Mutations in a nanobody designed against the tRNA-binding protein YgjH

The sequence of the target, YgjH, is: METVAYADFARLEMRVGKIVEVKRHENADKLYIVQVDVGQKTLQTVTSLVPYYSEEELMGKTVVVLCNLQKAKMRGETSECMLLCAETDDGSESVLLTPERMMPAGVRVV

The sequence of the starting nanobody is: DVQLQESGGGLVQAGGSLRLSCAASGSFSDKLALGWWRQAPGKEREFVARIYRTKTDGLADSVKGRFTISIDSAENTLALQMNRLKPEDTAVYYCFAKTWIRYWGQGTQVTVSS

Predicted starting complex, target first:
Amino acid sequence: METVAYADFARLEMRVGKIVEVKRHENADKLYIVQVDVGQKTLQTVTSLVPYYSEEELMGKTVVVLCNLQKAKMRGETSECMLLCAETDDGSESVLLTPERMMPAGVRVV
Amino acid sequence: DVQLQESGGGLVQAGGSLRLSCAASGSFSDKLALGWWRQAPGKEREFVARIYRTKTDGLADSVKGRFTISIDSAENTLALQMNRLKPEDTAVYYCFAKTWIRYWGQGTQVTVSS
């Protein structure tokens, strides 16, 4: 198993987030464009969750967010962060990670 | 975005072999996983094989012992060696990459005649 230094992990800024807006990507059937409140700000992410979640299921959901990835365009839309999921090898399931107990948006994930 | 281009499809007799290739933009180290899915006419797309950045691989039960997945890291290409092909393997084969989102190639047709 390949190892990483703790200092590399410590550079990641992960926070609890709350989904505050969901819309379908205009040009990609399997993508949502999601706005996530991470405490003091809202970040946009493009995510492959259409096969797994309805918009209703996503709205208001508490999630785990990697906040400090370099911005990237995905099918023409900007992604500023990433939602963490557990995903089966064959892609049959992709399940969002969330704190086991209630936690507010913006709390640091360590 | 990851660009994926499949090649190596074609017509082959049952019992024969084909080798599919997929060229992917960017380096292998920038991707969590690469793989192959297939879709026969009128059917759902199904998993065939995947390989993770750590070189662990997996195959669908229907192709175990017949198909092998591999990566050429120097050329950033993904391969699927398909042996002992059956008519049931007839499908469009799609290259797949997982990074932030899922990316698919355009597909290459494999036709296995009896």
């Amino acid at each position: 198993m390949e190892t990483v230094a703790y200092a590399d992990f410590a550079r990641l800024e992960m926070r609890v987030g709350k989904i505050v807006e969901v819309k379908r990507h205009e040009n990609a059937d399997k993508l949502y464009i999601v706005q996530v409140d991470v405490g003091q700000k809202t970040l946009q992410t493009v995510t492959s969750l259409v096969p797994y979640y309805s918009e209703e299921e996503l709205m208001g959901k508490t999630v785990v967010v990697l906040c400090n990835l370099q911005k990237a365009k995905m099918r023409g839309e900007t992604s500023e962060c990433m939602l963490l999921c557990a995903e089966t090898d064959d892609g049959s399931e992709s399940v969002l990670l969330t704190p086991e107990r209630m936690m507010p948006a913006g709390v640091r994930v360590v | 975005d990851v660009q994926l281009q499949e090649s190596g499809g074609g017509l082959v007799q049952a019992g024969g072999s084909l080798r599919l290739s997929c060229a992917a933009s960017g380096s292998f180290s920038d991707k969590l996983a690469l793989g192959w899915w297939r879709q026969a006419p009128g059917k759902e797309r199904e998993f065939v094989a995947r390989i993770y950045r750590t070189k662990t691989d997996g195959l669908a039960d229907s192709v175990k012992g017949r198909f092998t997945i591999s990566i050429d890291s120097a050329e950033n290409t993904l391969a699927l060696q398909m042996n002992r092909l059956k008519p049931e393997d007839t499908a469009v084969y799609y290259c797949f990459a997982k990074t932030w989102i899922r990316y698919w190639g355009q597909g290459t047709q494999v036709t296995v005649s009896s």

The site on the target combines a hydrophobic patch around Leu31, Leu69 and Met74 with an acidic stretch comprising Glu87, Asp89 and Asp90. In the starting complex, the binder's CDR3 covers the patch and reaches target Ser48 and Glu87, while CDR2 and the framework face the two aspartates. Residues are numbered sequentially along each chain, without an antibody numbering scheme. All structures and binding outcomes described here are computed predictions, not measurements. Each trial mutates the running best, initially the starting design, and is compared with it.

Trial 1 changes Tyr52 to Gln in CDR2, and Ile101 to Thr and Arg102 to Lys in CDR3, which is predicted to lower affinity sharply. The variant has no reliable pose, so only the original contacts can be described. Binder Tyr52 hydrogen-bonds to target Asp89, Ile101 rests against target Leu31, Thr47 and Met74, and Arg102 forms a salt bridge to target Glu87 and hydrogen bonds to target Ser48 and Tyr52. Losing a ring, hydrophobic surface and a guanidinium group together may weaken several anchors at once. The starting design stays.

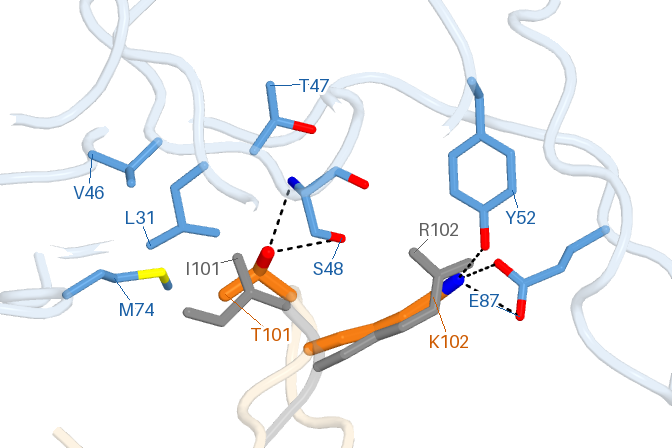
Binder Arg102 to Lys and Ile101 to Thr near target Leu31, Ser48, Met74 and Glu87, with old side chains gray, new ones orange and target residues blue. Only one of the repeated predictions is pictured each time, with dashes for its possible hydrogen bonds; the discussion ignores those that don't recur across predictions.

In trial 2, with Thr56 to Ser and Gly58 to Tyr in CDR2 and Trp100 to Val in CDR3, engagement with the target is predicted to intensify. Position 56 makes no lasting contact with either side chain. Tyr58 lays a ring against target Asp89 and Asp90, where glycine offered nothing. Val100 touches only target Met74, whereas tryptophan also reached Leu69, Ser79 and Cys81. Meanwhile, binder Arg50 switches its salt bridge from target Asp89 to Glu87, and framework Trp37 loses contact with Asp90. The added ring or a better-seated CDR3 could account for the gain, but the trial does not separate them. All three mutations are carried forward.

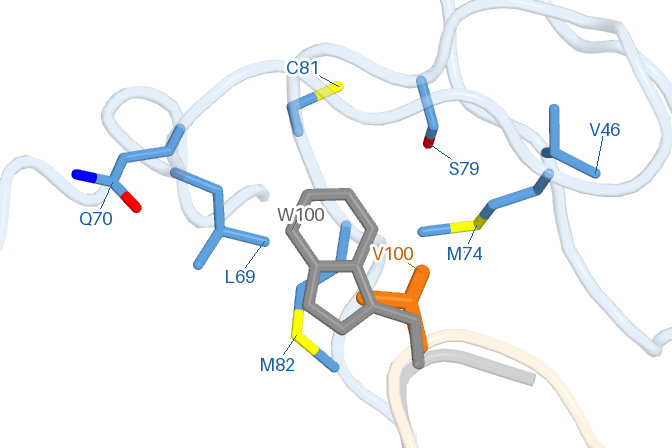
Binder Trp100 to Val beside target Leu69, Met74, Ser79 and Cys81.

Trial 3 places Lys55 to Gly and Arg102 to Tyr in the binder, which is predicted to be on par with the running best. Position 55, in CDR2, has no persistent target contact before or after. Tyr102 keeps the backbone hydrogen bond to target Ser48 and gives up the contacts with target Tyr52, and it replaces the salt bridge to Glu87 with a hydrogen bond and close packing. Binder Asp1 and Arg50 also lose some packing. A neutral donor thus seems able to stand in for a positive charge here. Neither mutation is kept.

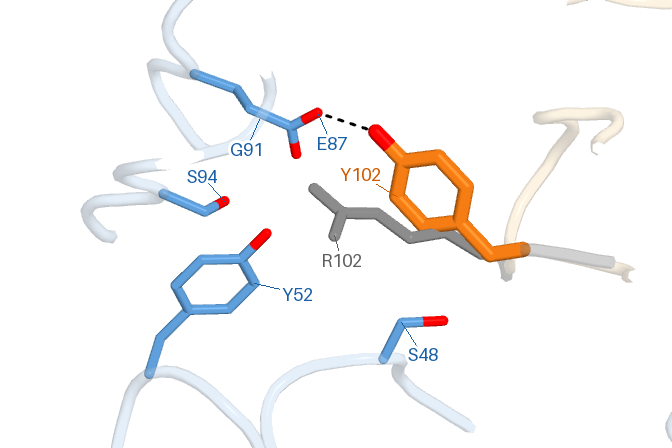
Binder Arg102 to Tyr near target Ser48, Tyr52 and Glu87.

The variant of trial 4, Tyr58 to Trp with Ile101 to Arg, looks in the prediction like a far worse binder than the running best. No dependable complex emerges. In the running best, Ile101 fits among target Leu31, Val46, Thr47 and Met74, largely nonpolar surroundings that would poorly accommodate a long, charged side chain. That is a plausible cause, although the larger ring at position 58 may contribute. Both mutations are dropped.

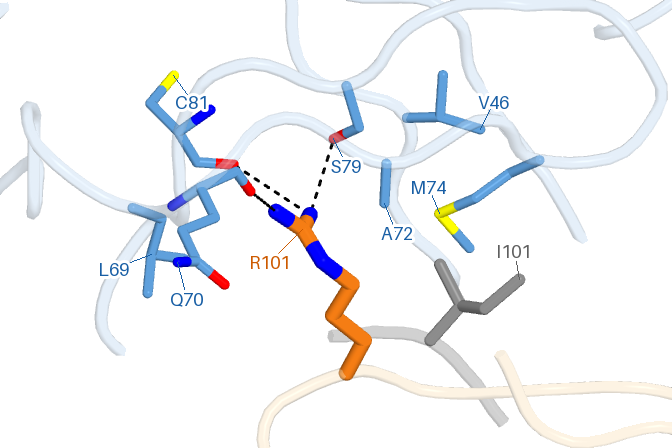
Binder Ile101 to Arg with target Val46, Leu69, Ala72 and Met74.

In trial 5, the computed verdict on Asp57 to Ile is essentially unchanged binding. This CDR2 position adjoins Tyr58, but neither side chain holds a contact with the target. That probably explains why exchanging a negative charge for a hydrophobic group matters so little. Asp57 is retained.

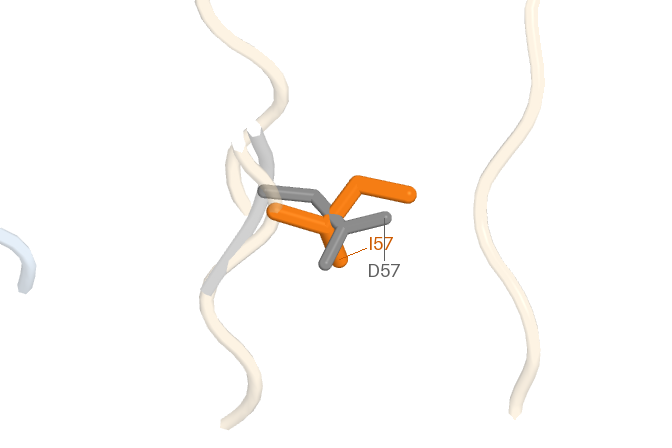
Binder Asp57 to Ile, with no target residue close enough to be drawn.

Trial 6 combines Tyr52 to Phe with Arg102 to Leu, and versus the running best this variant is predicted to be the weaker binder. Phe52 lacks the hydroxyl that bonded to target Asp89 and no longer stays against the target. Leu102 preserves only the backbone hydrogen bond to target Ser48, which needs no particular side chain. Binder Lys98 picks up a salt bridge to Glu87, but framework Arg45 comes near the like charge of target Lys30, and binder Asp1 leaves target Met74. The loss may reflect the removal of two donors facing carboxylates. The running best is unchanged.

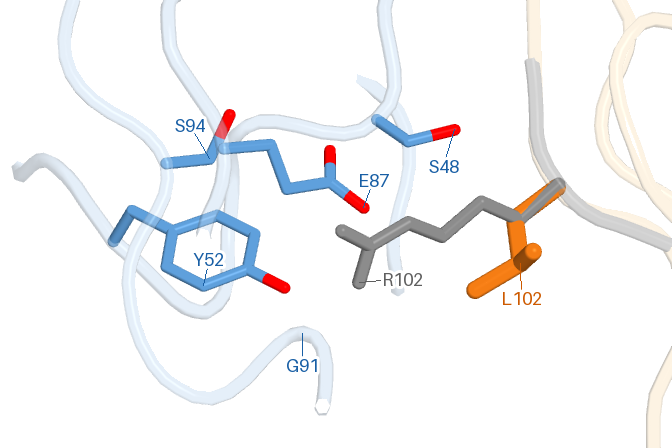
Binder Arg102 to Leu near target Ser48, Tyr52 and Glu87.

Trial 7 mutates Arg50 to Asn, Tyr52 to Glu and Arg102 to Leu, which is predicted to lower affinity greatly. The variant cannot be placed on the target with confidence. In the running best, Arg50 of CDR2 pairs with target Glu87 and hydrogen-bonds to the backbone of Asp89. The mutations remove both arginines that meet Glu87 and put a carboxylate where binder Tyr52 met Asp89, so attraction plausibly gives way to repulsion. None is kept.

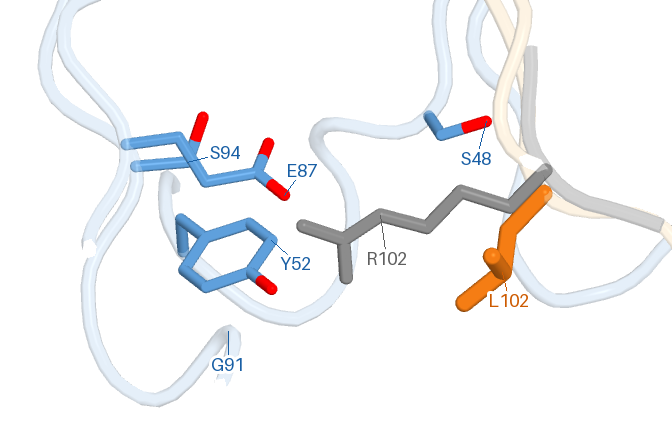
Binder Arg102 to Leu near target Ser48, Tyr52 and Glu87, with the variant laid onto the earlier design's pose.

In trial 8, the Ile101 to Leu variant's predicted engagement with the target fades. Leucine still touches target Leu31, Thr47 and Met74, but not Val46. Next to it, Arg102 bonds to target Ser48 through its side chain and no longer through its backbone, and binder Asp1 loses its contacts with target Met74 and Arg75. Since the two residues are isomers, this single mutation points to shape: isoleucine, branched close to the backbone, appears to fill the pocket better and to hold the loop in position. Ile101 stays.

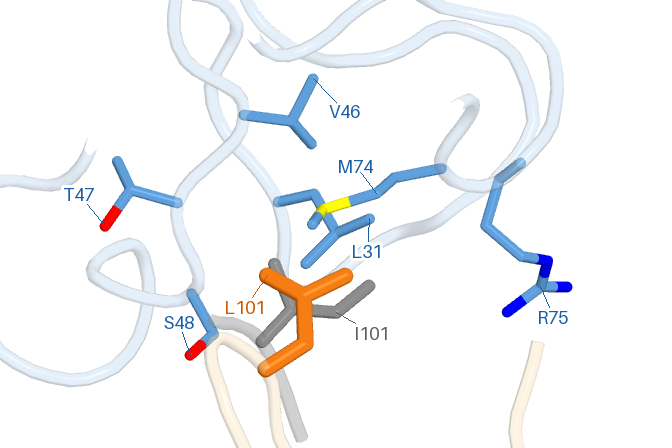
Binder Ile101 to Leu among target Leu31, Val46, Thr47 and Met74.

Trial 9 puts Arg50 to Met, Tyr52 to Arg and Tyr103 to His in the binder, which is predicted to be far poorer than the running best. No credible pose is obtained. Methionine cannot reproduce the salt bridge from position 50 to target Glu87, and an arginine at 52 does not rescue the combination, despite the acidic surface. Placement may therefore matter more than charge alone. Tyr103, in CDR3, only grazes target Met74 and Arg75, so its share is unclear. The variant is set aside.

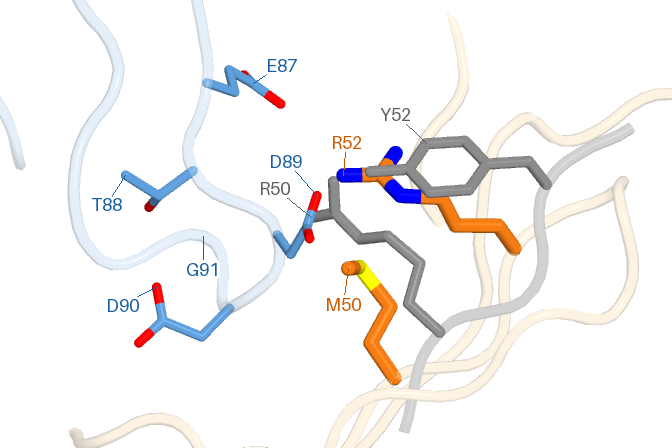
Binder Arg50 to Met and Tyr52 to Arg beside target Glu87, Asp89 and Asp90.

The variant of trial 10, with Lys98 to Ser, Val100 to Gly and Tyr103 to Phe in CDR3, looks in the model like a much worse binder than the running best. Its position on the target is uncertain. Before mutation, Lys98 and Tyr103 only brush the target, while Val100 rests on target Met74. Glycine removes that side chain and may loosen the loop that presents Ile101, and serine removes a positive charge near target Glu87. Either could contribute, and all three mutations are dropped.

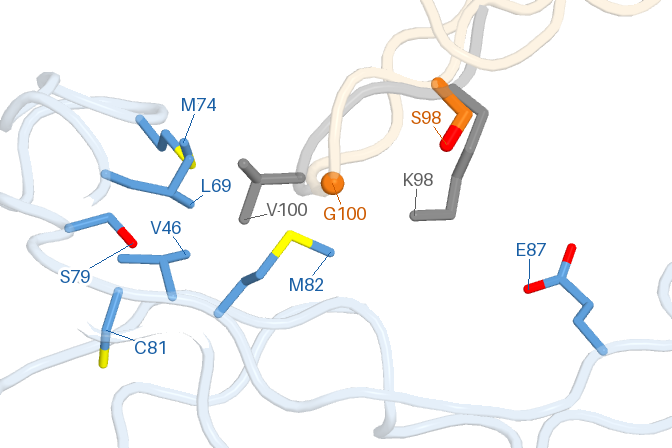
Binder Val100 to Gly and Lys98 to Ser near target Met74 and Glu87, with the variant laid onto the earlier design's pose.

In trial 11, the computed verdict on Arg50 to His, Tyr52 to Trp and Ile101 to Tyr is greatly reduced binding. Again no trustworthy pose is found. Histidine is shorter than arginine and mostly neutral, tryptophan lacks the hydroxyl that met target Asp89, and tyrosine may be too bulky for the pocket by target Leu31 and Met74. The damage cannot be assigned to any one of them, and the running best stands.

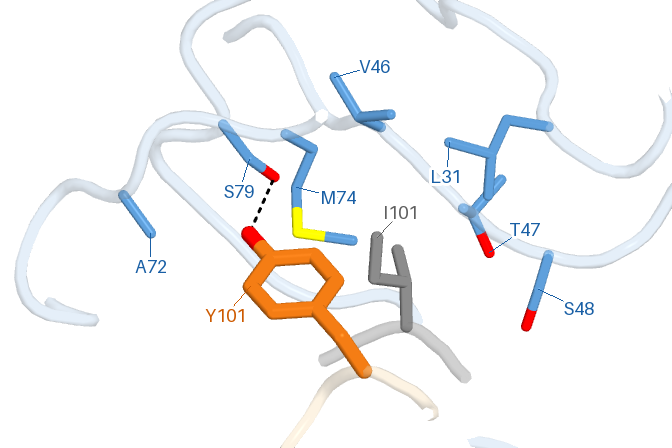
Binder Ile101 to Tyr among target Leu31, Val46, Thr47 and Met74.

Trial 12 pairs Leu34 to Met in CDR1 with Arg102 to Tyr, and versus the running best this variant is predicted to be the stronger binder. Position 34 has no lasting target contact in either form. As in trial 3, Tyr102 trades the salt bridge for a hydrogen bond and packing against target Glu87, while its backbone still bonds to Ser48. The contacts do not explain why this pairing gains and the earlier one does not. Met34 might help indirectly, or Gly55 might have masked a benefit. Both mutations are carried forward.

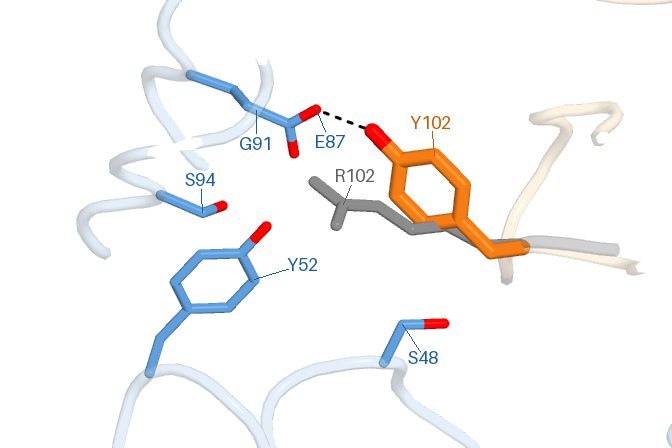
Binder Arg102 to Tyr with target Ser48, Tyr52, Glu87 and Gly91.

Trial 13 changes binder Lys31 to Leu in CDR1, which is predicted to lower affinity. Neither residue maintains a contact with the target, so the interface offers no direct explanation. An effect on loop shape or overall charge is conceivable. Lys31 is retained.

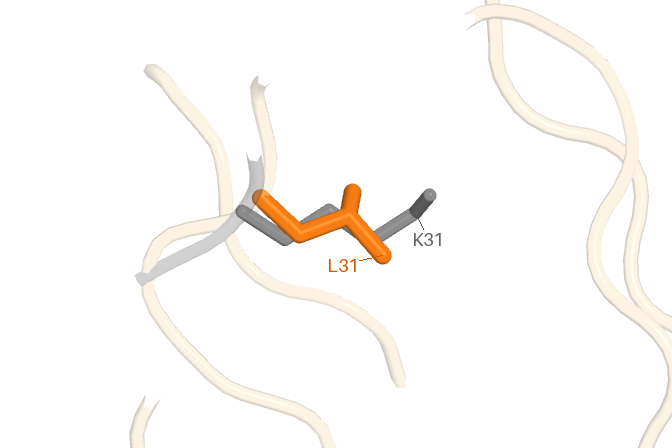
Binder Lys31 to Leu, with no target residue near enough to be shown.

In trial 14, the Ala33 to Ser variant's engagement with the target is predicted to intensify. This CDR1 position also stays out of contact before and after, so the gain is unexplained by contacts. The added hydroxyl may help to steady the neighboring binding loops. Ser33 joins the running best.

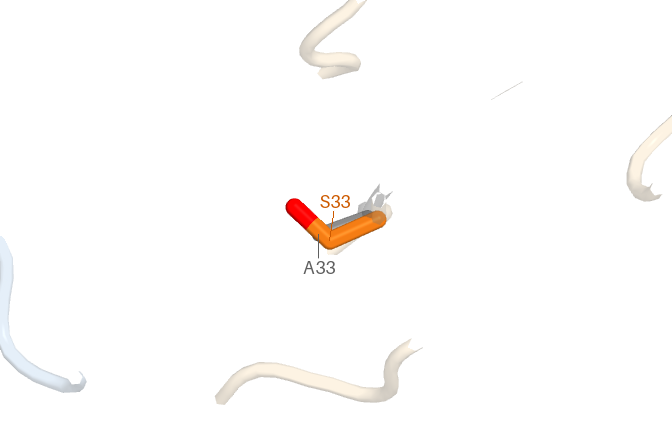
Binder Ala33 to Ser, with no target residue within drawing range.

Trial 15 places Tyr58 to Phe in the binder, which is predicted to be about level with the running best. Phenylalanine lies against target Asp89 and Asp90 just as tyrosine does. The contact therefore appears to rely on the ring, with little need for the hydroxyl. Tyr58 remains.

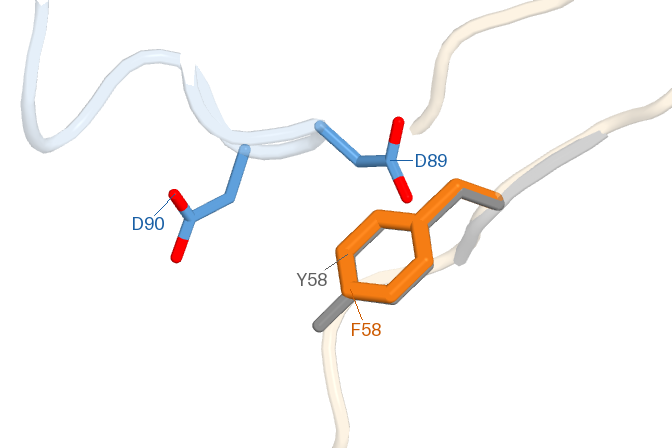
Binder Tyr58 to Phe against target Asp89 and Asp90.

The variant of trial 16, with Tyr58 to Trp, Ile101 to Gly and Tyr103 to Glu, looks by prediction like a far worse binder than the running best. Trp58 preserves the packing on target Asp89 and Asp90, and Glu103 gains both packing on target Met74 and a salt bridge to Arg75. Gly101, however, vacates the hydrophobic pocket and only skims target Ser48 and Met74. The emptied pocket is the likeliest cause, and the new salt bridge does not make up for the loss. None of these mutations is kept.

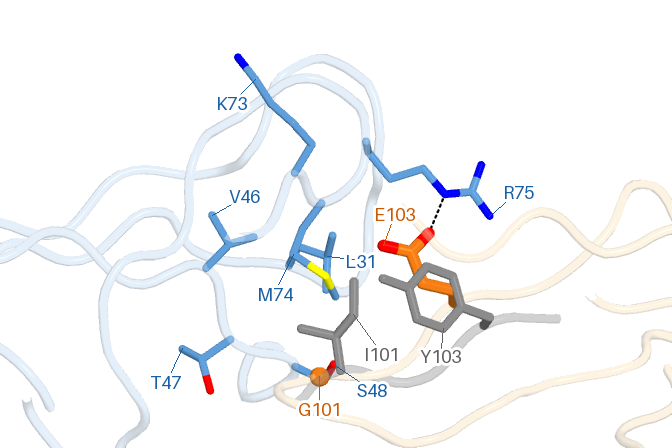
Binder Ile101 to Gly and Tyr103 to Glu near target Leu31, Val46, Met74 and Arg75.

In trial 17, the computed verdict on Tyr52 to Phe with Arg53 to Lys is greatly reduced binding. Phe52 still lies against target Asp89 but cannot hydrogen-bond to it. Arg53, in CDR2, forms a salt bridge with target Glu2, whereas the shorter lysine holds no contact despite having the same charge. Two conservative mutations thus remove two polar links, which probably explains the drop, though their shares are unknown. Both are dropped.

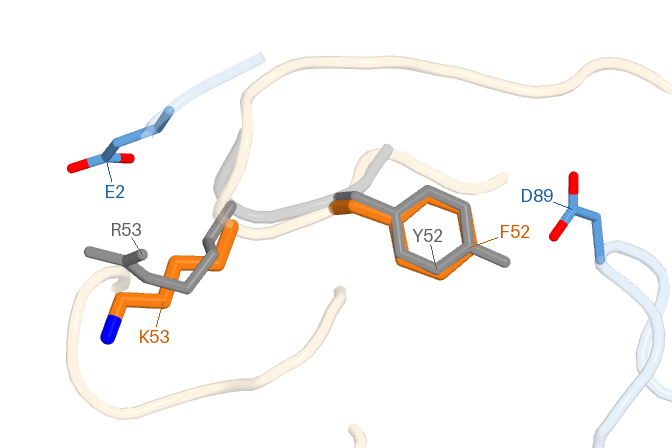
Binder Tyr52 to Phe and Arg53 to Lys with target Asp89 and Glu2.

The best design overall is that of trial 14, which has a confidently modelled interface and is predicted to bind far better than the starting design. It carries Ala33 to Ser, Leu34 to Met, Thr56 to Ser, Gly58 to Tyr, Trp100 to Val and Arg102 to Tyr.

Its sequence is: DVQLQESGGGLVQAGGSLRLSCAASGSFSDKLSMGWWRQAPGKEREFVARIYRTKSDYLADSVKGRFTISIDSAENTLALQMNRLKPEDTAVYYCFAKTVIYYWGQGTQVTVSS

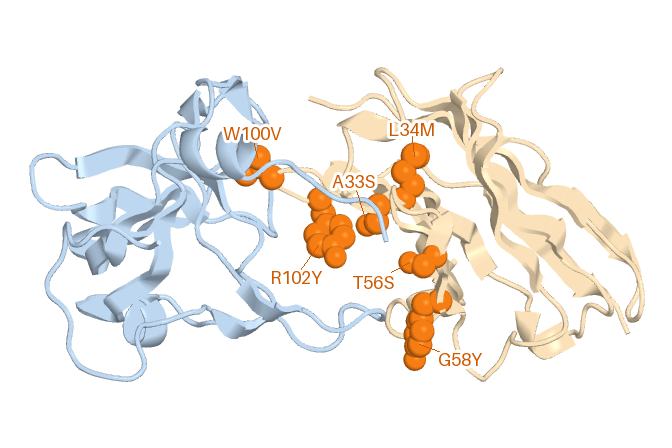
The whole final complex, with the target pale blue, the binder pale orange and side chains that differ from the start as orange spheres.

Against this target, the predictions favor a closely fitted hydrophobic anchor beside well-placed hydrogen-bond donors. Binder position 101 prefers isoleucine for the pocket formed by target Leu31, Val46, Thr47 and Met74, and valine suffices at 100. Position 102 bonds to target Ser48 through its backbone and suits a donor to Glu87, either tyrosine or arginine. Along the target's acidic surface, the favored binder residues are Arg50 for Glu87, Tyr52 for Asp89, Arg53 for Glu2, and tyrosine or phenylalanine at 58 over Asp89 and Asp90. Away from the interface, Ser33 and Lys31 are preferred for reasons the contacts do not reveal.

The predictions argue against replacing Ile101, even with leucine. They also disfavor removing the hydroxyl of binder Tyr52, the arginines at 50 and 53, the side chain at 100 or the donor at 102, although that evidence comes only from combined mutations.